Side-chain replacements in a nanobody against a Coa1 family protein

The target was the cytochrome c oxidase assembly factor Coa1 family protein from Empedobacter stercoris: MNRLTSNSDVMKHAMNIINHNPEIRQKLGTDIETDGMYIGNISISNNKGEANITVPIKGTKGTGSAIIVGKKEFDKWIYEKIAVQIDETGEVIQIEKVKE

The starting binder was a nanobody (VHH) of 125 residues: QVQLQESGGGLVQAGGSLRLSCAASGHTKRIVLMGWFRQAPGKEREFVGAIVWLGSATSYADSVKDRFTISRDNAKNTVYLEMNNLKPEDTAVYYCAALLRLRSGYPLESPYTYWGQGTQVTVSS

Folding the sequences together gives this model.
Amino acid sequence: MNRLTSNSDVMKHAMNIINHNPEIRQKLGTDIETDGMYIGNISISNNKGEANITVPIKGTKGTGSAIIVGKKEFDKWIYEKIAVQIDETGEVIQIEKVKE
Amino acid sequence: QVQLQESGGGLVQAGGSLRLSCAASGHTKRIVLMGWFRQAPGKEREFVGAIVWLGSATSYADSVKDRFTISRDNAKNTVYLEMNNLKPEDTAVYYCAALLRLRSGYPLESPYTYWGQGTQVTVSS
Repeated sequence: MNRLTSNSDVMKHAMNIINHNPEIRQKLGTDIETDGMYIGNISISNNKGEANITVPIKGTKGTGSAIIVGKKEFDKWIYEKIAVQIDETGEVIQIEKVKE
Repeated sequence: QVQLQESGGGLVQAGGSLRLSCAASGHTKRIVLMGWFRQAPGKEREFVGAIVWLGSATSYADSVKDRFTISRDNAKNTVYLEMNNLKPEDTAVYYCAALLRLRSGYPLESPYTYWGQGTQVTVSS
């Protein structure tokens, strides 16, 4: 449960934050979802973890890449970066640090 | 357009180290991924590794994993390939390449749009 759902938890959390960001919604539209495999690594062991991944994403108005960097300590994910780069313009939308 | 210029190649003894640089200029804002490739005489060009332009996520070919490291200097629009424990089979022309969009599905198989002219690395016994 925890290992499989923990990897899913990182992606699910990131996509939820992305889909609720007004600036990203303006650029990519709605129903933003991952559009393929990620580059980088997610590792989780003994309630610790690291994520440093980039994944293509697609919404109703456009496409881009999601950049997700974080670590899991004491059963919590702390995200150092969640950002989206817009394919059409190269613009980077940095989402504020999200505290647990 | 994006222009890429490699530098830092040269002759080195087996077991040695070299650091290659790839300076990007022009419309670099749209770059998503920078890749390193190499081509030995009479062989096909092969993937060496890549770094996400704005993250720091990397991916490496198995043949160079644990010996090569890719990094980026944000202030200089430059990526580096640090090559350690070099072997004669690493002899090749090394190219950097820029990719402006991750391909749907399997992004590491994306076709790269812009290429540098290459820099020669020669590893002698």

The site spanned several target strands, including N52 to P56 and Q85, and the loop stretches D35 to G40 and D87 to T89. It offered both nonpolar side chains, such as M37 and I39, and acidic ones, such as D35 and D87. Numbering is sequential along each chain and follows no antibody scheme.

All structures and binding effects were computed, not measured. Each mutant was made from the best design so far, called the baseline, and compared with it.

1. L102M replaced a CDR3 leucine that lay against target I39 and P56. Predicted affinity stood about level with that of the baseline, so leucine stayed. The methionine kept target P56 and exchanged I39 for V55 and S65, suggesting that one set of packing contacts made up for the other.

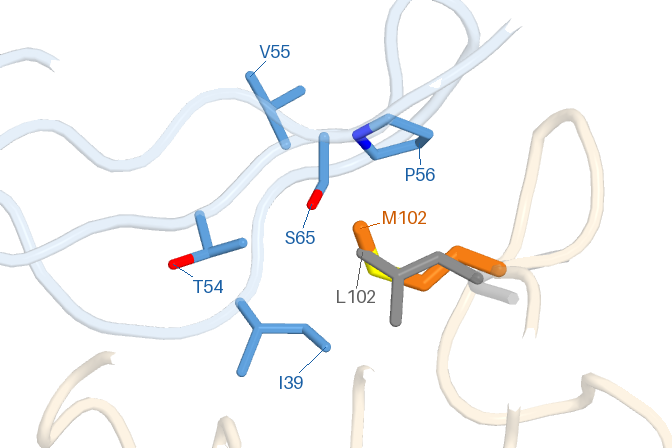
L102M beside target I39, T54, V55, P56 and S65, with the old side chain gray, the new one orange and the target residues blue. Dashes in these pictures mark polar contacts in a single prediction; only those that persist from model to model count as bonds in the text.

2. L33T and S104Q changed a CDR1 leucine resting on target I39 and a CDR3 serine hydrogen-bonded to target D35. Bearing both, the binder was predicted to bind far less strongly. T33 had no stable contact, Q104 lay against D35 without the bond, and binder G105 lost its backbone bonds to target D35 and M37. Either replacement could have been responsible.

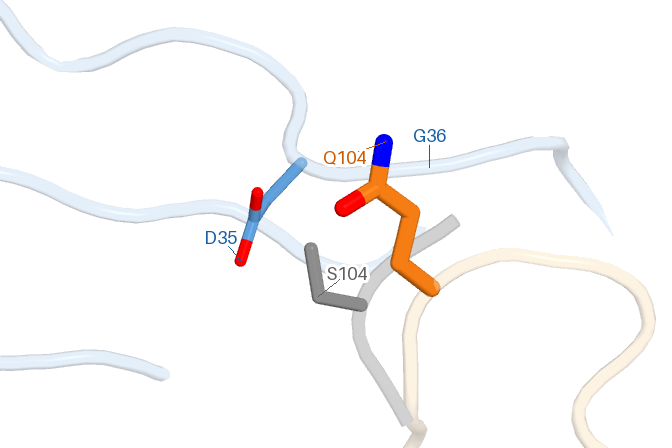
S104Q with target D35 and G36.

3. L33Y put an aromatic ring in place of the same leucine on target I39. This mutant was a much weaker predicted hit than the baseline. The tyrosine reached target I39 and T54, but the nanobody shifted, and its L102 left target P56. The ring was probably too bulky for the original fit.

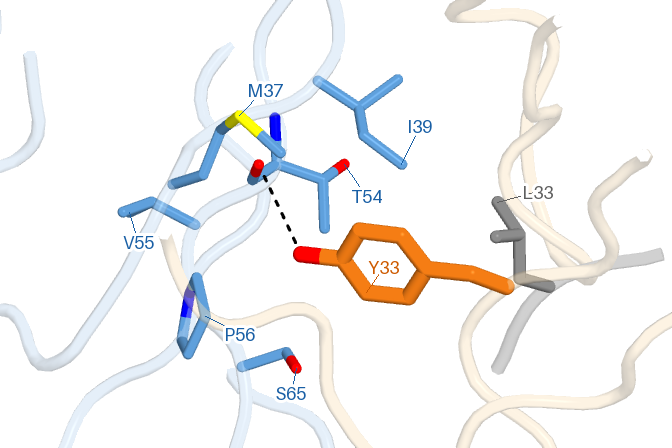
L33Y among target residues including M37, I39, T54 and P56.

4. I31S replaced a CDR1 isoleucine whose backbone hydrogen-bonded to target Q85. It left the nanobody a far weaker binder in the model. The serine only grazed Q85, and neighboring binder R30 lost its bond to the target D87 backbone. Serine has the same backbone groups, so the isoleucine side chain may have served to hold the loop in position.

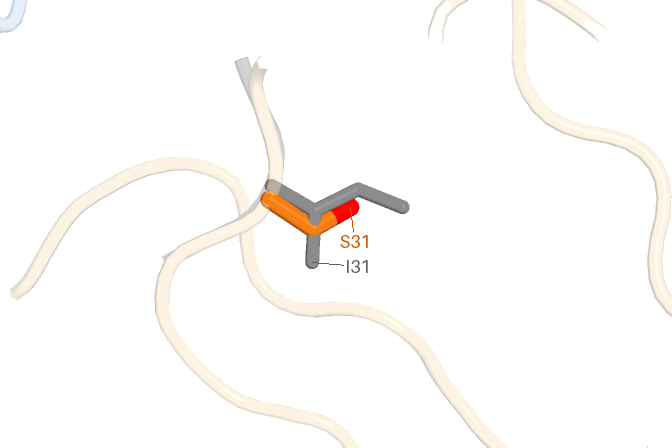
I31S, with no target residue near enough to draw.

5. P111K exchanged a CDR3 proline that had no consistent contact with the target. Predicted affinity rose above that of the baseline, and the replacement was carried forward. The lysine made no lasting contact either. Elsewhere, binder S59 gained target I39 and binder L102 gained T54 and V55, while binder S104 and G105 gave up their bonds to target D35. The benefit was presumably indirect, perhaps because removing the rigid proline let CDR3 settle differently.

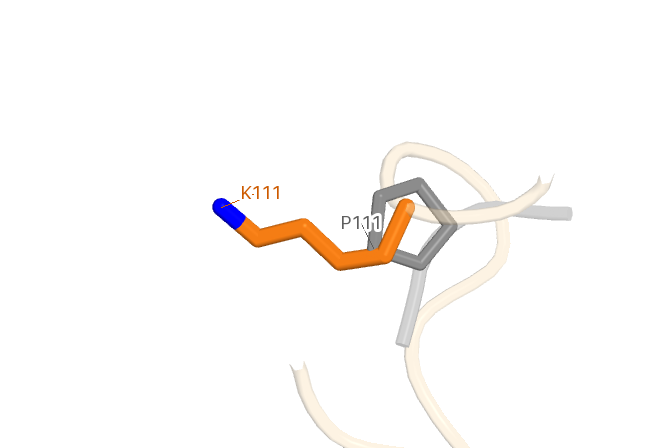
P111K, with no target residue within drawing range.

6. S56T and R103G altered a CDR2 serine hydrogen-bonded to target N52 and a CDR3 arginine that formed a salt bridge with target D35 and touched P56 and T63. With this pair, the binder was predicted to bind more strongly, and it became the baseline. T56 kept the bond, G103 made little contact, and binder L54 and A57 gained target I67 and I39, respectively. Threonine may have steadied CDR2, or glycine may have relaxed CDR3, but neither was tested alone.

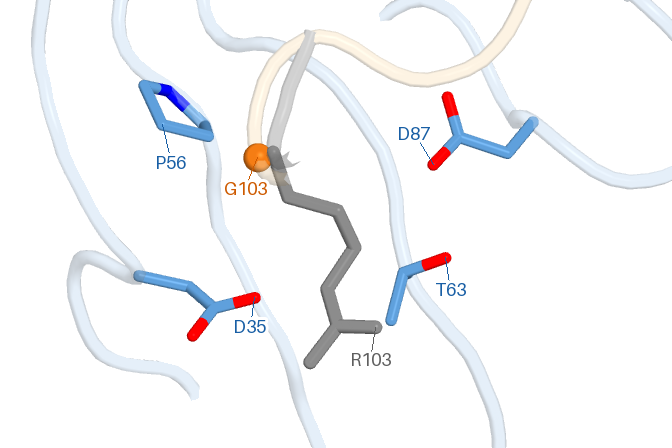
R103G with target D35, P56, T63 and D87.

7. V32I and L54I changed a CDR1 valine that skimmed target S65, Q85 and D87, and a CDR2 leucine seated on target I67 and Q85. The mutant was a comparable hit by prediction and was not kept. Binder I32 now leaned on Q85, while I54 held I67 and traded Q85 for V92. These conservative changes seemed to redistribute packing without improving it.

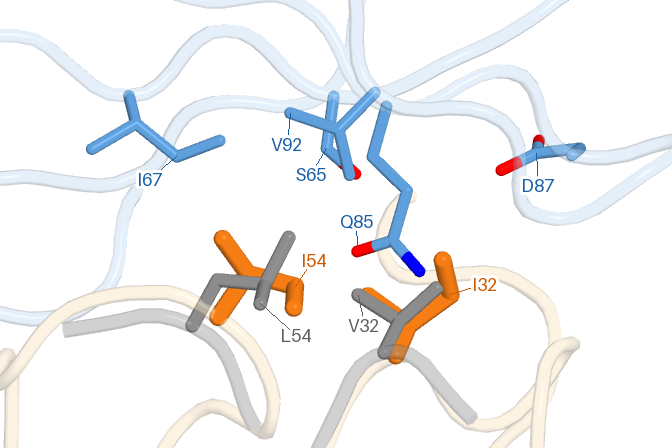
L54I and V32I with target S65, I67, Q85, D87 and V92.

8. R30K and Y106V replaced a CDR1 arginine, which bonded to the target backbone at D87 and E88 and touched T89, and a CDR3 tyrosine lying over target M37 and I39. They left the nanobody a weaker predicted binder. K30 lost the D87 bond, V106 made no dependable contact, and binder P107 came off M37. Valine was plausibly too short to cover that nonpolar patch, though this mutant alone could not divide the blame.

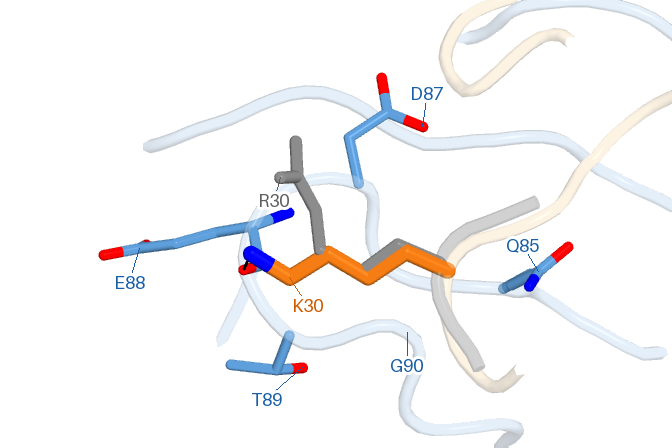
R30K with target Q85 and D87 to G90.

9. L33N and R101G removed the leucine on target I39 and a CDR3 arginine that made a hydrogen bond to target T63 and a salt bridge to D87. Computed affinity fell far below that of the baseline. N33 still met I39, but G101 scarcely reached D87, the binder shifted, and its L102 left I39. Both the lost charge pair and a polar amide beside a nonpolar residue could have contributed.

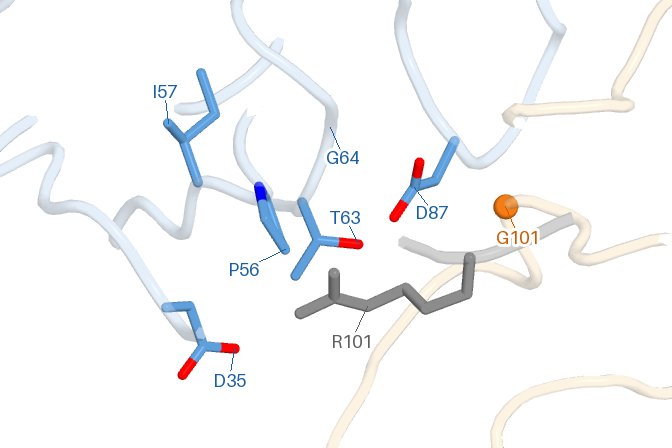
R101G among target residues including D35, P56, T63 and D87.

10. K29H and L100S changed a CDR1 lysine, which touched target G90 and bonded through its backbone to Q85, and a CDR3 leucine in marginal contact with target D87. Bearing these, the binder was expected to bind less strongly. H29 lost the bond and kept only faint contacts, S100 remained marginal, and binder R30 lost its bond to D87. CDR1 may have loosened, through the histidine or through lost support from L100.

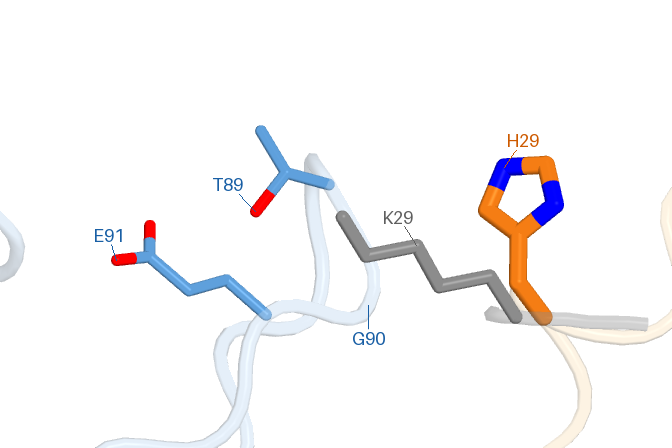
K29H with target T89, G90 and E91.

11. R30P put proline in place of the arginine that engaged target D87, E88 and T89. The result was a weaker predicted hit than the baseline. Proline kept none of those contacts, probably because its short ring can neither reach as far nor donate hydrogen bonds to backbone carbonyls.

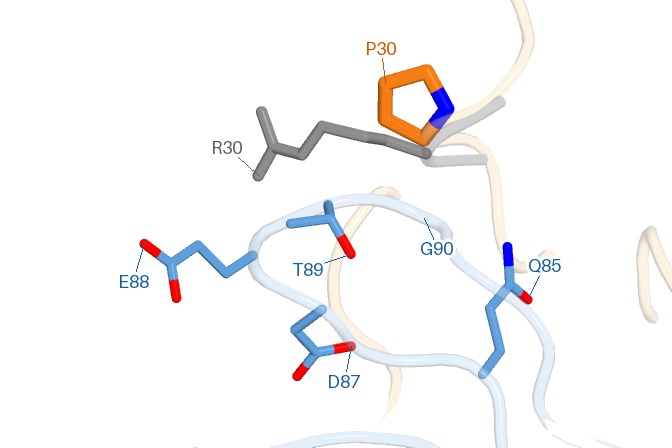
R30P with target Q85 and D87 to G90.

12. V52F and L102R replaced a CDR2 valine on target I39 and T54, and the CDR3 leucine that by then covered target I39, T54, V55, P56 and S65. They left the nanobody a far weaker binder by prediction. No reliable binding pose emerged, so there were no contacts to explain the loss. A large ring and a charge may have been more than this closely packed, largely nonpolar patch could accommodate.

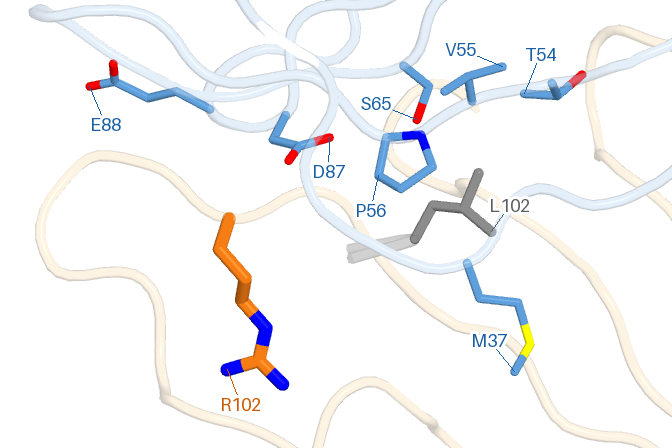
L102R, laid onto the earlier design's pose, with target residues including T54, V55, P56 and S65.

13. L54V shortened the CDR2 leucine that rested on target I67 and Q85. Predicted affinity stood above that of the baseline, and this mutant took its place. The valine kept both partners and added target V92, while binder A57 gained target I53 and binder R30 packed against E88. Its compact shape probably let CDR2 sit more snugly, since the larger isoleucine in mutant 7 had reached V92 but lost Q85.

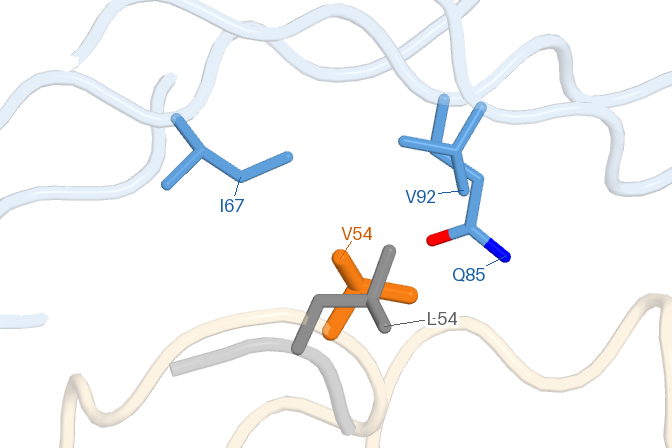
L54V with target I67, Q85 and V92.

14. R30K, now alone, replaced the arginine that bonded to the backbone of target D87 and E88 and lay along E88 and T89. The binder's modelled binding strength was essentially unchanged, and arginine stayed. Lysine lost the D87 bond but preserved the rest, so another long, positive side chain apparently sufficed. This pointed to Y106V as the likelier cause of the loss in mutant 8, although the baselines differed.

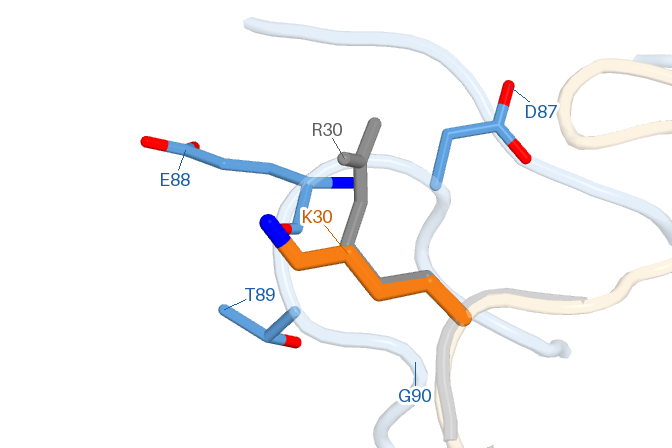
R30K with target D87, E88, T89 and G90.

15. A57L enlarged a CDR2 alanine tucked against target I39 and I53. The mutant was a far weaker predicted hit than the baseline. Leucine touched target I39 and G40, but binder L33 lost I39, V52 lost target T54, and T56 lost its bond to target N52. The added bulk likely wedged these neighbors away from the target.

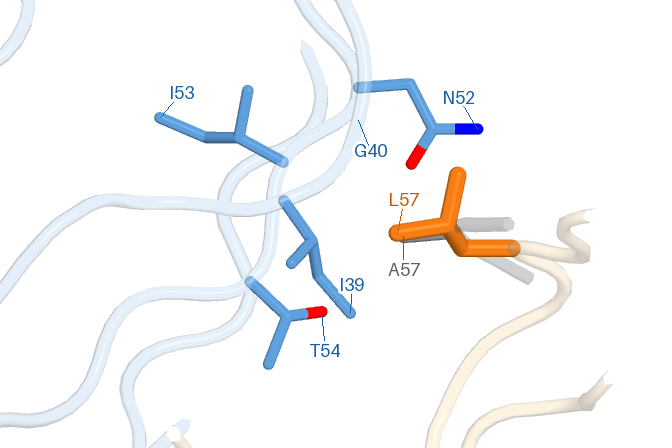
A57L with target I39, G40, N52, I53 and T54.

16. G103S added a small side chain to the CDR3 glycine that brushed target D35 and P56. It left the nanobody an equally good binder in the model, and glycine was retained. Serine sat more fully against both residues, but binder R101 lost its salt bridge to target D35 and its packing on T63. The gains and losses may have cancelled.

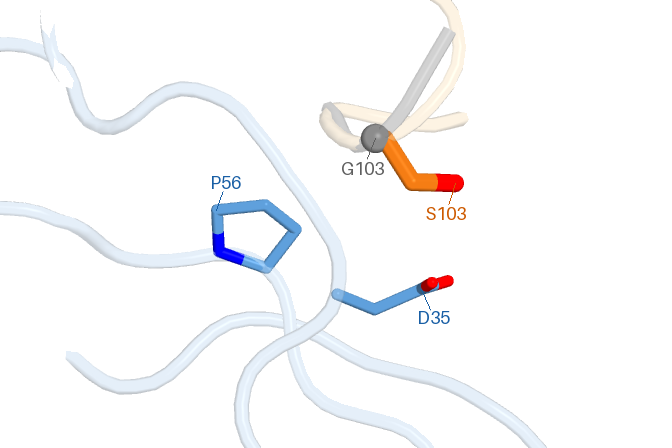
G103S with target D35 and P56.

17. V54R and G103N changed the valine on target I67, Q85 and V92 and the glycine near target D35 and P56. Predicted affinity dropped below that of the baseline. R54 formed hydrogen bonds with target K81 and G90 but left I67 and Q85, while N103 bonded to D35 and binder R101 lost its salt bridge there. The new bonds apparently did not repay the lost packing and charge pairing, though each replacement's share was unresolved.

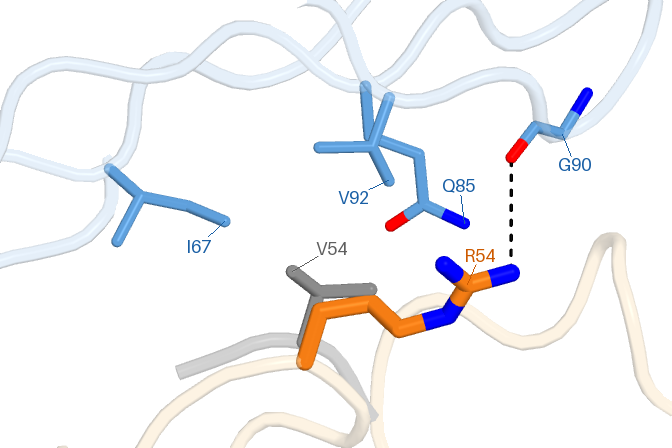
V54R with target I67, Q85, G90 and V92.

18. L33Q and L102D replaced two leucines that shared target I39, the second also covering T54, V55 and P56. Bearing both, the binder was predicted to bind far less strongly. The model could not place it with confidence, so its contacts were unknown. Burying an amide and a carboxylate against nonpolar groups would cost them their bonds to water, a plausible reason for the loss.

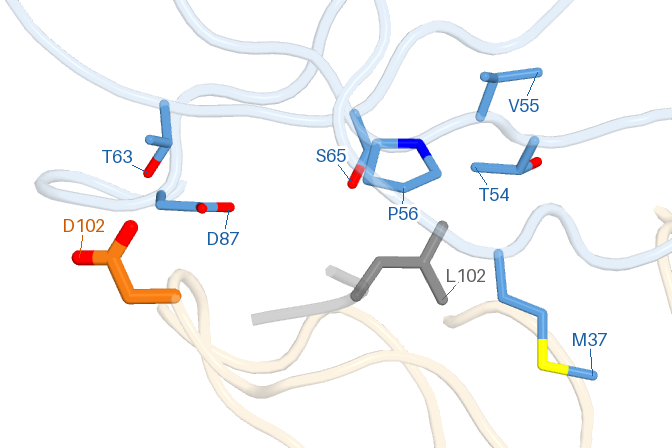
L102D, superimposed on the earlier design's pose, with target residues including M37, T54, V55 and P56.

19. K29T exchanged the lysine that touched target G90 and made a backbone bond to Q85. This was a comparable predicted hit, and the baseline stood. Threonine lost the bond and only lightly met target Q85, T89 and G90. Those lysine contacts therefore seemed dispensable, and their loss alone was unlikely to explain mutant 10.

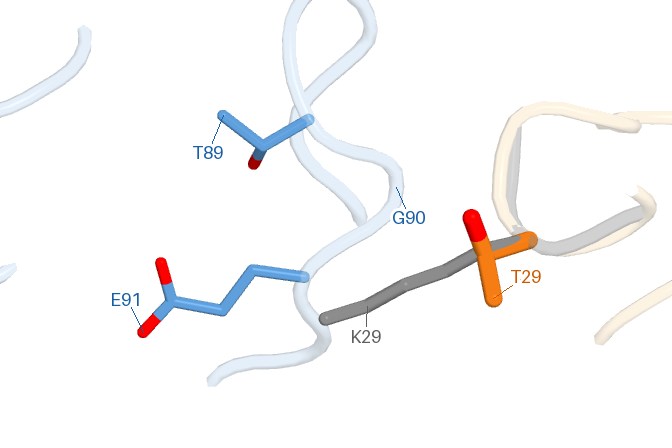
K29T with target T89, G90 and E91.

The best design was mutant 13, which carried L54V, S56T, R103G and P111K. Its interface was modelled with confidence, and it was predicted to bind far better than the starting nanobody.

Its sequence was: QVQLQESGGGLVQAGGSLRLSCAASGHTKRIVLMGWFRQAPGKEREFVGAIVWVGTATSYADSVKDRFTISRDNAKNTVYLEMNNLKPEDTAVYYCAALLRLGSGYPLESKYTYWGQGTQVTVSS

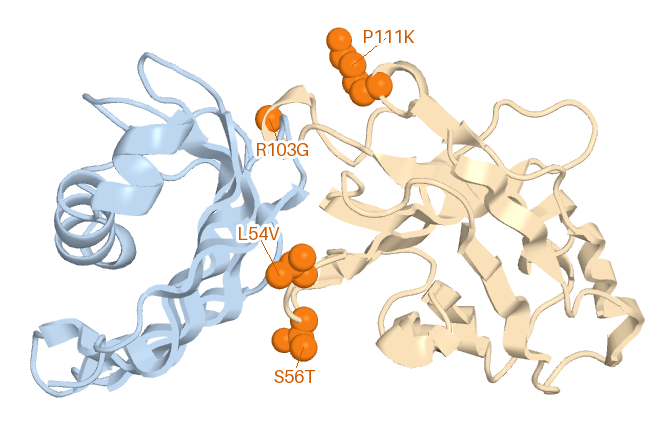
The final complex, with the target pale blue, the binder pale orange and the side chains that differ from the start as orange spheres.

Against this target, the predictions favored a nonpolar center built around target I39 and the strand from T54 to P56. Binder L33, V52 and L102 supplied aliphatic side chains there, with methionine tolerated at 102, while Y106 and P107 covered target M37. CDR2 did best with compact residues: alanine at 57, valine at 54 against target I67, Q85 and V92, and a small hydroxyl side chain at 56 bonded to target N52.

Around that center, the favored designs had arginine or lysine at binder position 30 to engage the target backbone near E88, and isoleucine at 31. They also kept R101 to pair with target D35 and D87, although its role was never isolated. Lysine at binder position 111 helped without steady contact, and position 103 needed no more than glycine or serine.

The predictions argued against tyrosine at binder position 33, leucine at 57, serine at 31 and proline at 30. On the less direct evidence of paired replacements, they also disfavored polar or charged residues at 33, 54 and 102, a ring at 52 and a short side chain at 106.